The target, a DUF433 domain-containing protein from Chloroflexota: MTLVIDVQPVPLETHKDGVVRIKGTRVTLDTVISAFLDGDTAEEIVEQYLSLELADVYAILGYYLKNRESVDKYLQKRQKQADKVRQENETHFPQSGLRERLLARQRDA

The starting design, a 94-residue minibinder: QKIDSPLQQEELAKQYRNLFKDIKKETGIDVDKVLSEEEAKKYKTKLNLLGQLLLEAEDIEDEEERNKKALDIVNEAQKYREKFLKHLEEKLSQ

Modelled complex:
Amino acid sequence: MTLVIDVQPVPLETHKDGVVRIKGTRVTLDTVISAFLDGDTAEEIVEQYLSLELADVYAILGYYLKNRESVDKYLQKRQKQADKVRQENETHFPQSGLRERLLARQRDA
Amino acid sequence: QKIDSPLQQEELAKQYRNLFKDIKKETGIDVDKVLSEEEAKKYKTKLNLLGQLLLEAEDIEDEEERNKKALDIVNEAQKYREKFLKHLEEKLSQ
């Protein structure tokens, strides 16, 4: 029996809001690629996101490496949207100021 | 308050998951070396879980129920994040 090599679709889908997510999940392409570029392995990404399958993460990273220009353009547009949302979220759910907060404690010691 | 946008939920979930990384990047502090490995893993695991639950709340069809669930999750995550930061601060001051 010979191994049949079929074309397999990348496990990505564009939702109605124009956001690309991992098929069957709410996890965005942005999230996976950002983690990868920060140095996370596919295994580390799957550990952090319970809904992801390892094979899907590897397929998505392979797709990114083969399609960097188009994916980077998409992600740049997404980053502009994300920056606006982070500013809005900061008003109600503060996340910033970690440097000042944590380094002040080291000086006390 | 409302947390109605998938983008808002996605950005908060990322921030909860990336908290240790953001601390390392902004301060140089390695949480895994300041807290015990077991304690650090416990905080990281629950923050990741809360972030995942926030994303999954979008599957709730009823808008009012969806908003309430998302806000409850974010409030719990913010409280747990504060608990973690206070614990980390305590260890740093020793």
């Amino acid at each position: 029996m010979t191994l049949v090599i079929d074309v397999q679709p990348v496990p990505l889908e564009t939702h109605k809001d124009g956001v690309v997510r991992i098929k069957g999940t709410r996890v965005t392409l942005d999230t996976v690629i950002s983690a990868f570029l920060d140095g996370d392995t596919a295994e580390e990404i799957v550990e952090q996101y319970l809904s992801l399958e390892l094979a899907d993460v590897y397929a998505i990273l392979g797709y990114y490496l083969k399609n960097r220009e188009s994916v980077d353009k998409y992600l740049q547009k997404r980053q502009k949207q994300a920056d606006k949302v982070r500013q809005e979220n900061e008003t109600h759910f503060p996340q910033s100021g970690l440097r000042e907060r944590l380094l002040a404690r080291q000086r006390d010691a | 308050q409302k947390i109605d946008s998938p983008l808002q939920q996605e950005e908060l979930a990322k921030q909860y998951r990336n908290l240790f990384k953001d601390i390392k990047k902004e301060t140089g502090i390695d949480v895994d070396k300041v807290l015990s490995e077991e304690e650090a893993k416990k905080y990281k695991t629950k923050l990741n879980l809360l972030g995942q639950l926030l994303l999954e709340a979008e599957d709730i069809e009823d808008e009012e129920e969806r908003n309430k669930k998302a806000l409850d999750i974010v409030n719990e995550a913010q409280k747990y994040r504060e608990k973690f930061l206070k614990h980390l601060e305590e260890k740093l001051s020793q």

The site includes a basic patch on the target (Arg21, Arg26), a region around Asp40 and Tyr49, and a long stretch exposing Val85, Phe93, Leu98 and Leu102 between polar residues. All structures and binding effects here are computed, not measured. Each mutant is built on the best design so far, called the working design, and only improvements carry forward.

## Mutant 1: p.Gln94Lys

The binder's terminal Gln94 just grazes target Ala109. Does lysine here favour or disfavour binding?

Result: It is predicted to do neither. Lys94 finds no lasting partner, suggesting that this tip contributes little.

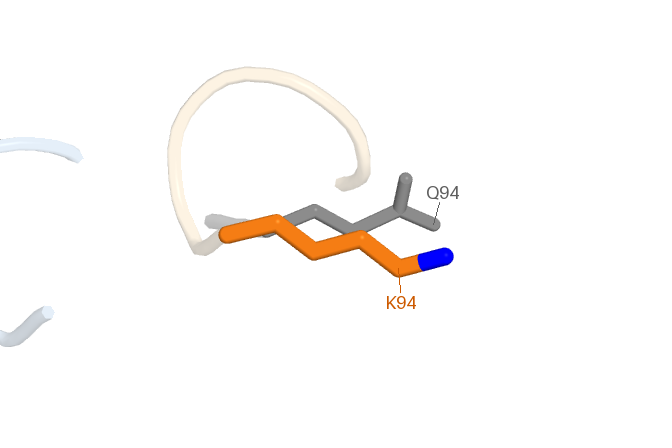
The p.Gln94Lys edit, old side chain gray and new orange, with no target residues (blue in other close-ups) near enough to draw. Here and below, any dashes link polar atoms that lie close in one sampled model; the discussion ignores those that don't recur across predictions.

## Mutant 2: p.Arg17Ile

Binder Arg17, in helix 1, rests against target Tyr49. How does isoleucine compare?

Result: It outperforms the working design in predicted affinity and is kept. Ile17 meets the same tyrosine, and a compact hydrophobic group probably suits that ring better than a flexible, charged one.

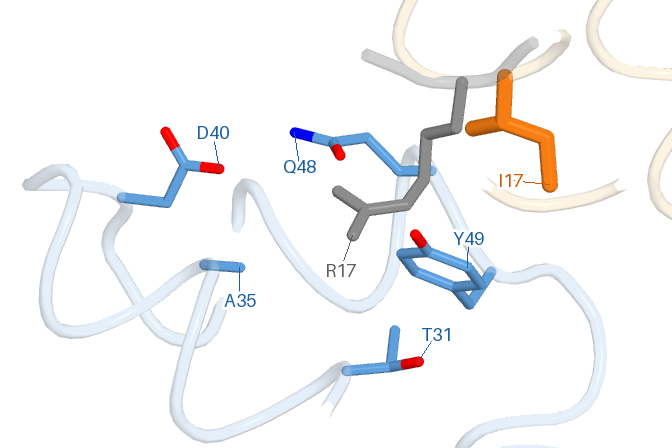
The p.Arg17Ile edit near target Thr31, Ala35 and Tyr49.

## Mutant 3: p.Arg81Phe + p.Glu89Ala

In binder helix 3, Arg81 hydrogen-bonds to target Pro94 and Gln95, while Glu89 salt-bridges target Arg101 and touches Arg105. Do these edits reduce affinity?

Result: Yes, predicted affinity decreases. Phe81 lies against target Gln95 and Leu98, and Ala89 retains only Arg105. The lost hydrogen bonds and salt bridge could each be responsible.

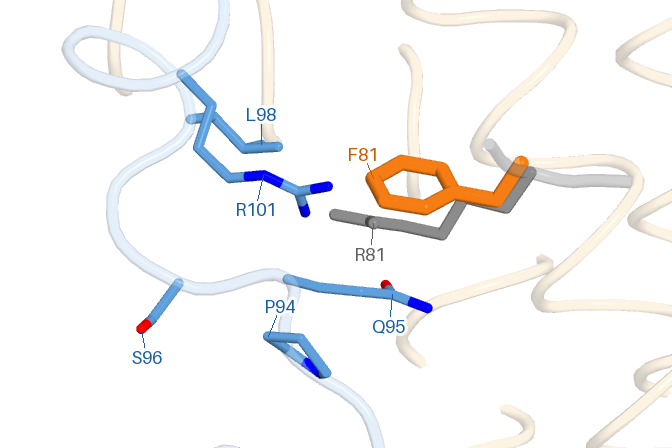
The p.Arg81Phe edit beside target Pro94, Gln95 and Leu98.

## Mutant 4: p.Ser93Pro

Binder Ser93 ends helix 3, brushing target Arg105 and Ala109. Should we expect proline to boost binding?

Result: No, expect essentially no change. Pro93 skims target Gln106. Proline disrupts helices, but probably has little to disturb this near the end.

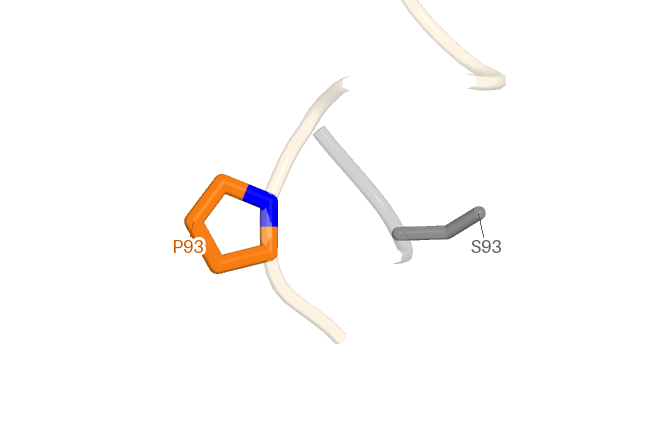
The p.Ser93Pro edit, with the old binder overlaid on the new pose and no target residue close enough to draw.

## Mutant 5: p.Glu11Lys + p.Gln78Ala

Binder Glu11 (helix 1) salt-bridges target Arg86 and touches Ala82 and Val85. Binder Gln78 (helix 3) touches target Phe93 and hydrogen-bonds to Pro94 and Gln95. Do the edits favour or disfavour binding?

Result: They strongly disfavour predicted binding, and the binder cannot be placed reliably. Repulsion from Arg86 and lost hydrogen bonds are both plausible causes.

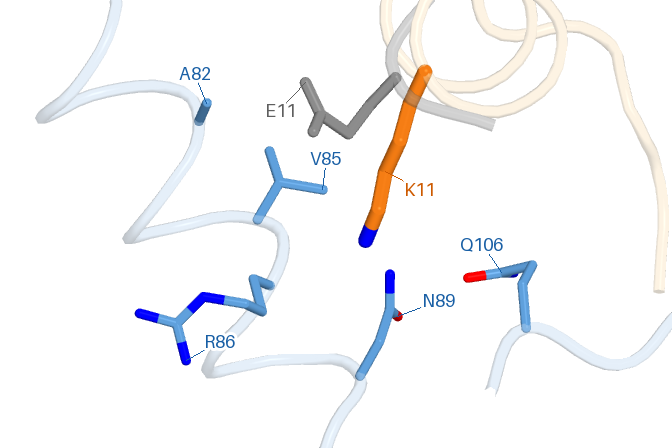
The p.Glu11Lys edit with target Ala82, Val85 and Arg86.

## Mutant 6: p.Lys21Tyr + p.Ile29Val

Binder Lys21 (helix 1) salt-bridges target Asp40, and the binder's loop residue Ile29 grazes target Leu102, Leu103 and Gln106. How does this mutant compare?

Result: Its predicted affinity falls short of the working design's. Tyr21 contacts target Asp38, and Val29 only brushes Leu103. Removing a positive charge beside two aspartates may be the cost, though neither edit is tested alone.

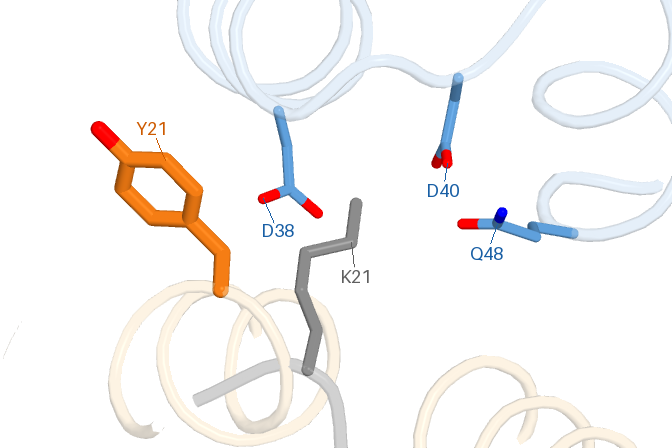
The p.Lys21Tyr edit near target Asp38, Asp40 and Gln48.

## Mutant 7: p.Lys14Val

Binder Lys14, in helix 1, sits near target Arg86. Does valine reduce affinity?

Result: No, predicted affinity increases, and the edit is kept. Val14 only lightly touches target Thr31 and Tyr49, so the gain likely comes from relieving repulsion between positive charges. Binder Lys21 also gains a salt bridge to target Asp38.

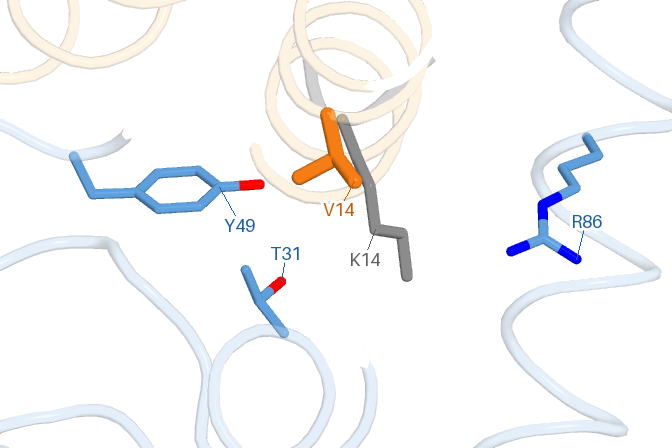
The p.Lys14Val edit among target Thr31, Tyr49 and Arg86.

## Mutant 8: p.Pro6Glu + p.Gln52Asn

Binder Pro6 (helix 1) grazes target Arg26. Binder Gln52 (helix 2) touches target Leu50 and hydrogen-bonds to the backbone of Gln48 and Leu50. Should we expect a boost?

Result: Yes, a boost is predicted, and both edits carry forward. Glu6 salt-bridges target Arg21 and Arg26, while the shorter Asn52 preserves glutamine's contacts. The new charge pairs may help, but the credit cannot be divided.

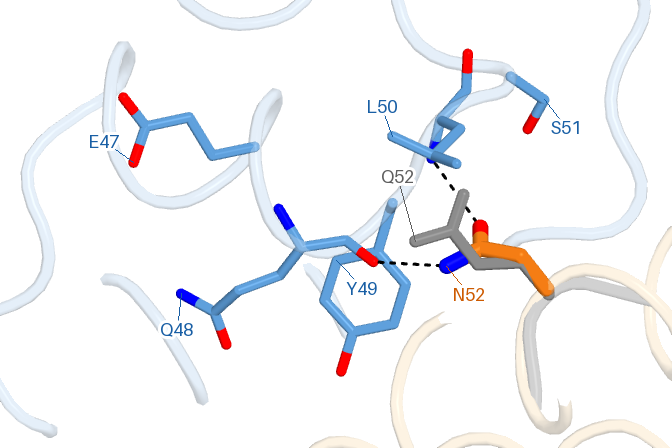
The p.Gln52Asn edit beside target Gln48, Tyr49 and Leu50.

## Mutant 9: p.Tyr16Lys + p.Val74Ala

Binder Tyr16 (helix 1) hydrogen-bonds to target Gln95, and binder Val74 (helix 3) presses against target Phe93. Do the edits favour or disfavour binding?

Result: They heavily disfavour modelled binding, leaving no dependable arrangement of the complex. Alanine may cover Phe93 poorly, and lysine may be a poor substitute for tyrosine's ring and hydroxyl.

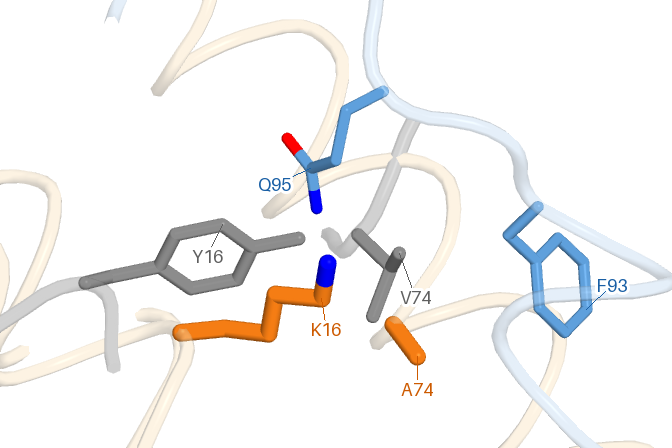
The p.Tyr16Lys + p.Val74Ala edits with target Phe93 and Gln95.

## Mutant 10: p.Glu58Ala + p.Asp59Asn

Both binder residues, in helix 2, engage target Arg26: Glu58 through packing and a backbone hydrogen bond, Asp59 through a salt bridge. How does the neutral pair compare?

Result: It beats the working design in predicted affinity and replaces it. Ala58 and Asn59 both lie against Arg26, while binder Glu10 gains salt bridges to target Arg21 and Arg26, and binder Glu6 loses its bridge to Arg21. Perhaps too many acids had been crowding this patch.

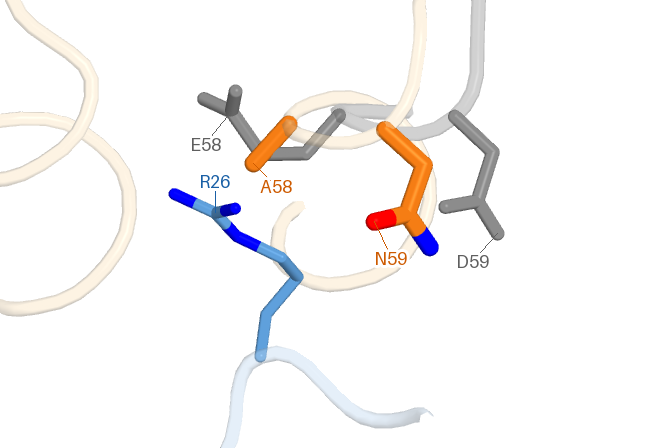
The p.Glu58Ala + p.Asp59Asn edits around target Arg26.

## Mutant 11: p.Glu89Met

Binder Glu89 now salt-bridges both target Arg101 and Arg105. Does methionine reduce affinity?

Result: Yes, computed affinity drops. Met89 touches both arginines and target Leu102, but packing apparently cannot replace charge pairing. That also fits the earlier mutant with alanine here.

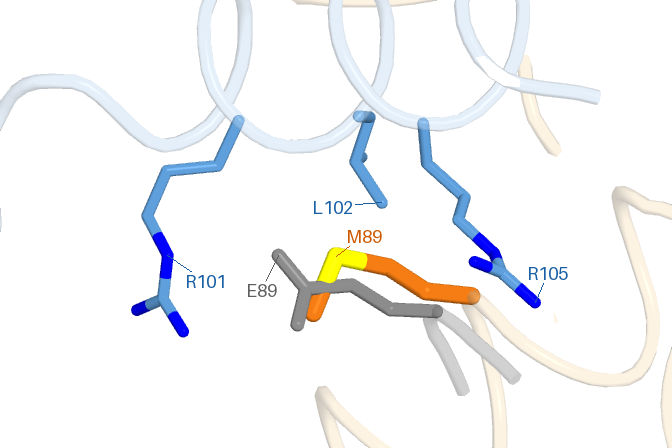
The p.Glu89Met edit near target Arg101, Leu102 and Arg105.

## Mutant 12: p.Lys2Ser + p.Asn52Asp

Binder Lys2, in the opening loop, leans on target His92 and Phe93. Binder Asn52 touches target Tyr49 and Leu50 and hydrogen-bonds to the backbone of Gln48 and Leu50. Should we expect stronger binding?

Result: No, expect a decline. Ser2 merely grazes His92, and Asp52 keeps only the Leu50 contacts. Serine's short reach and aspartate's lack of a side-chain hydrogen-bond donor may both contribute.

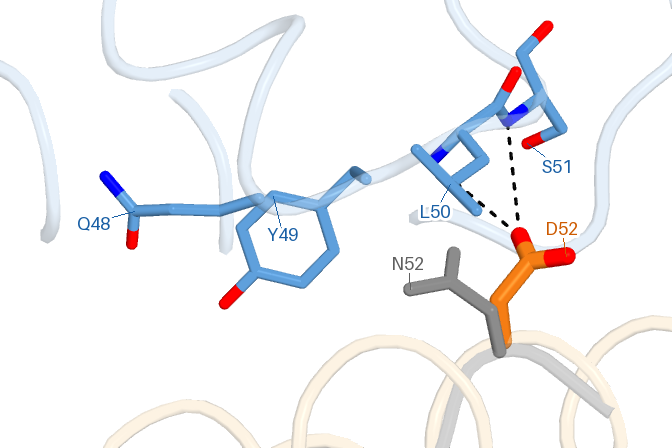
The p.Asn52Asp edit beside target Gln48, Tyr49 and Leu50.

## Mutant 13: p.Glu10Gln

Binder Glu10, in helix 1, pairs with target Arg21 and Arg26. Does glutamine favour or disfavour binding?

Result: Neither, in the prediction, so Glu10 stays. Gln10 hydrogen-bonds to target Thr28 and Thr31, and binder Glu6 regains its bridge to Arg21. These gains probably offset the lost charge pairs.

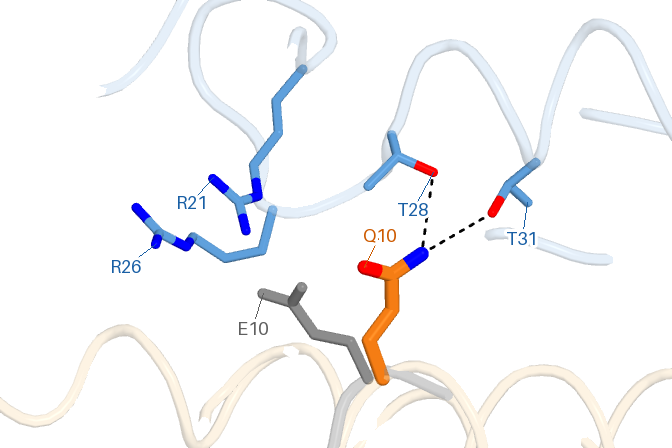
The p.Glu10Gln edit among target Arg21, Arg26, Thr28 and Thr31.

## Mutant 14: p.Ile23Met

Binder Ile23, in helix 1, nestles against target Leu102. How does methionine compare?

Result: It trails the working design in predicted affinity. Met23 contacts target Leu98 instead, while binder Leu19 and Glu26 lose their hold on that leucine. Branched isoleucine seems to fit this cluster better.

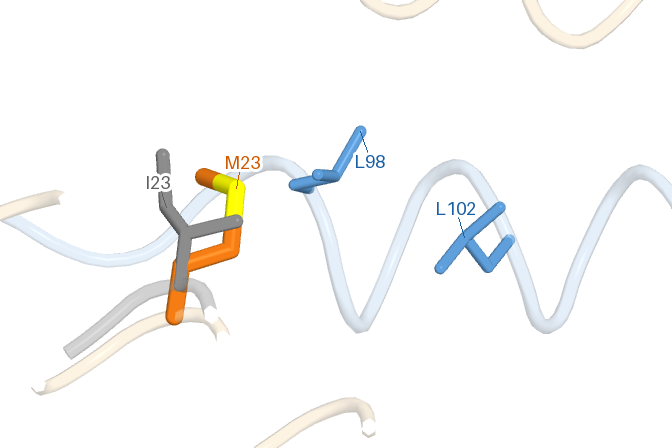
The p.Ile23Met edit with target Leu98 and Leu102.

## Mutant 15: p.Glu6Arg + p.Ala58Lys

Binder Glu6 salt-bridges target Arg26, which binder Ala58 also touches. Do these edits reduce affinity?

Result: Yes, predicted affinity falls sharply. Arg6 has no stable target contact, Lys58 sits near target Arg21, and binder Glu10 loses its bridge to Arg26. The basic patch probably repels the added positive charge.

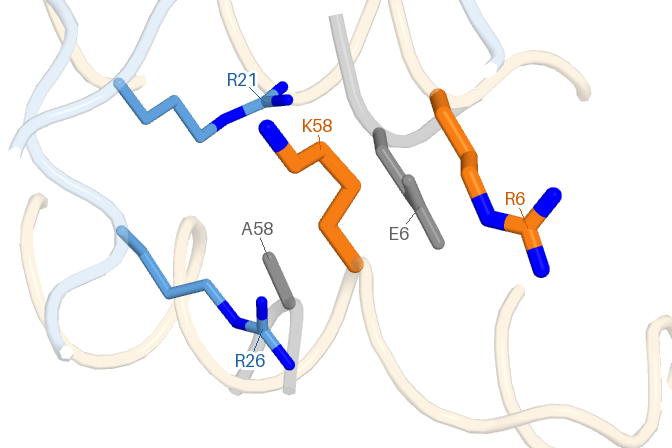
The p.Glu6Arg + p.Ala58Lys edits near target Arg21 and Arg26.

## Mutant 16: p.Leu12Ala + p.Leu85Phe

Binder Leu12 (helix 1) contacts target Asn89, Phe93 and Gln95, while binder Leu85 (helix 3) meets target Leu98 and Arg101. Should we expect a boost?

Result: No, expect a steep decline. Ala12 hardly reaches Asn89 and Phe93, Phe85 retains only Leu98, and binder Gln8 loses its hydrogen bond to Asn89. A gap at one position and excess bulk at the other could both spoil the fit.

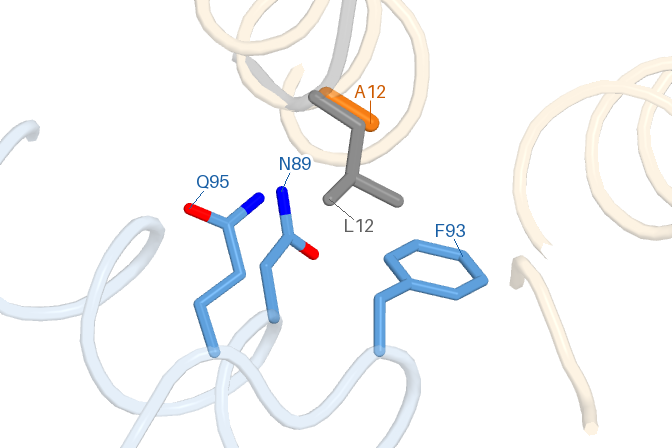
The p.Leu12Ala edit beside target Asn89, Phe93 and Gln95.

## What this target wants

The best design overall is mutant 10, carrying p.Pro6Glu + p.Lys14Val + p.Arg17Ile + p.Gln52Asn + p.Glu58Ala + p.Asp59Asn. It is predicted to bind far better than the start.

Its sequence: QKIDSELQQEELAVQYINLFKDIKKETGIDVDKVLSEEEAKKYKTKLNLLGNLLLEAANIEDEEERNKKALDIVNEAQKYREKFLKHLEEKLSQ

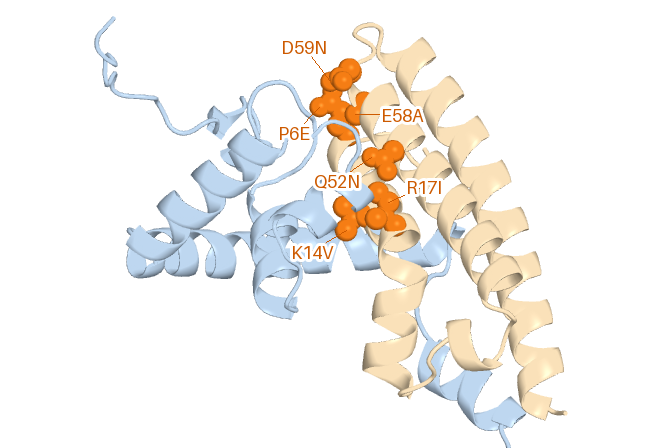
The final complex, target pale blue and binder pale orange, with side chains changed from the start as orange spheres.

The predictions favour carefully placed charge: binder acids at 6 facing target Arg26, at 11 facing Arg86 and at 89 facing Arg101 and Arg105, plus lysine at 21 facing Asp38 and Asp40. More acid is not always better, since a neutral pair is preferred at binder positions 58 and 59, and position 10 accepts glutamine.

They also favour branched hydrophobic side chains at binder positions 14 and 17 near target Tyr49, at 12 and 74 around Phe93, and at 23 and 85 against Leu102 and Leu98. The binder's Asn52, Tyr16, Gln78 and Arg81 look worth keeping for hydrogen bonds to the target's loops. The evidence is most direct at binder positions 10, 14, 17, 23 and 89, as the others change only in pairs.

The predictions argue against placing positive charge near target Arg21, Arg26 or Arg86, shrinking the side chains around target Phe93, and trading the salt bridges of binder Glu89 for hydrophobic contact.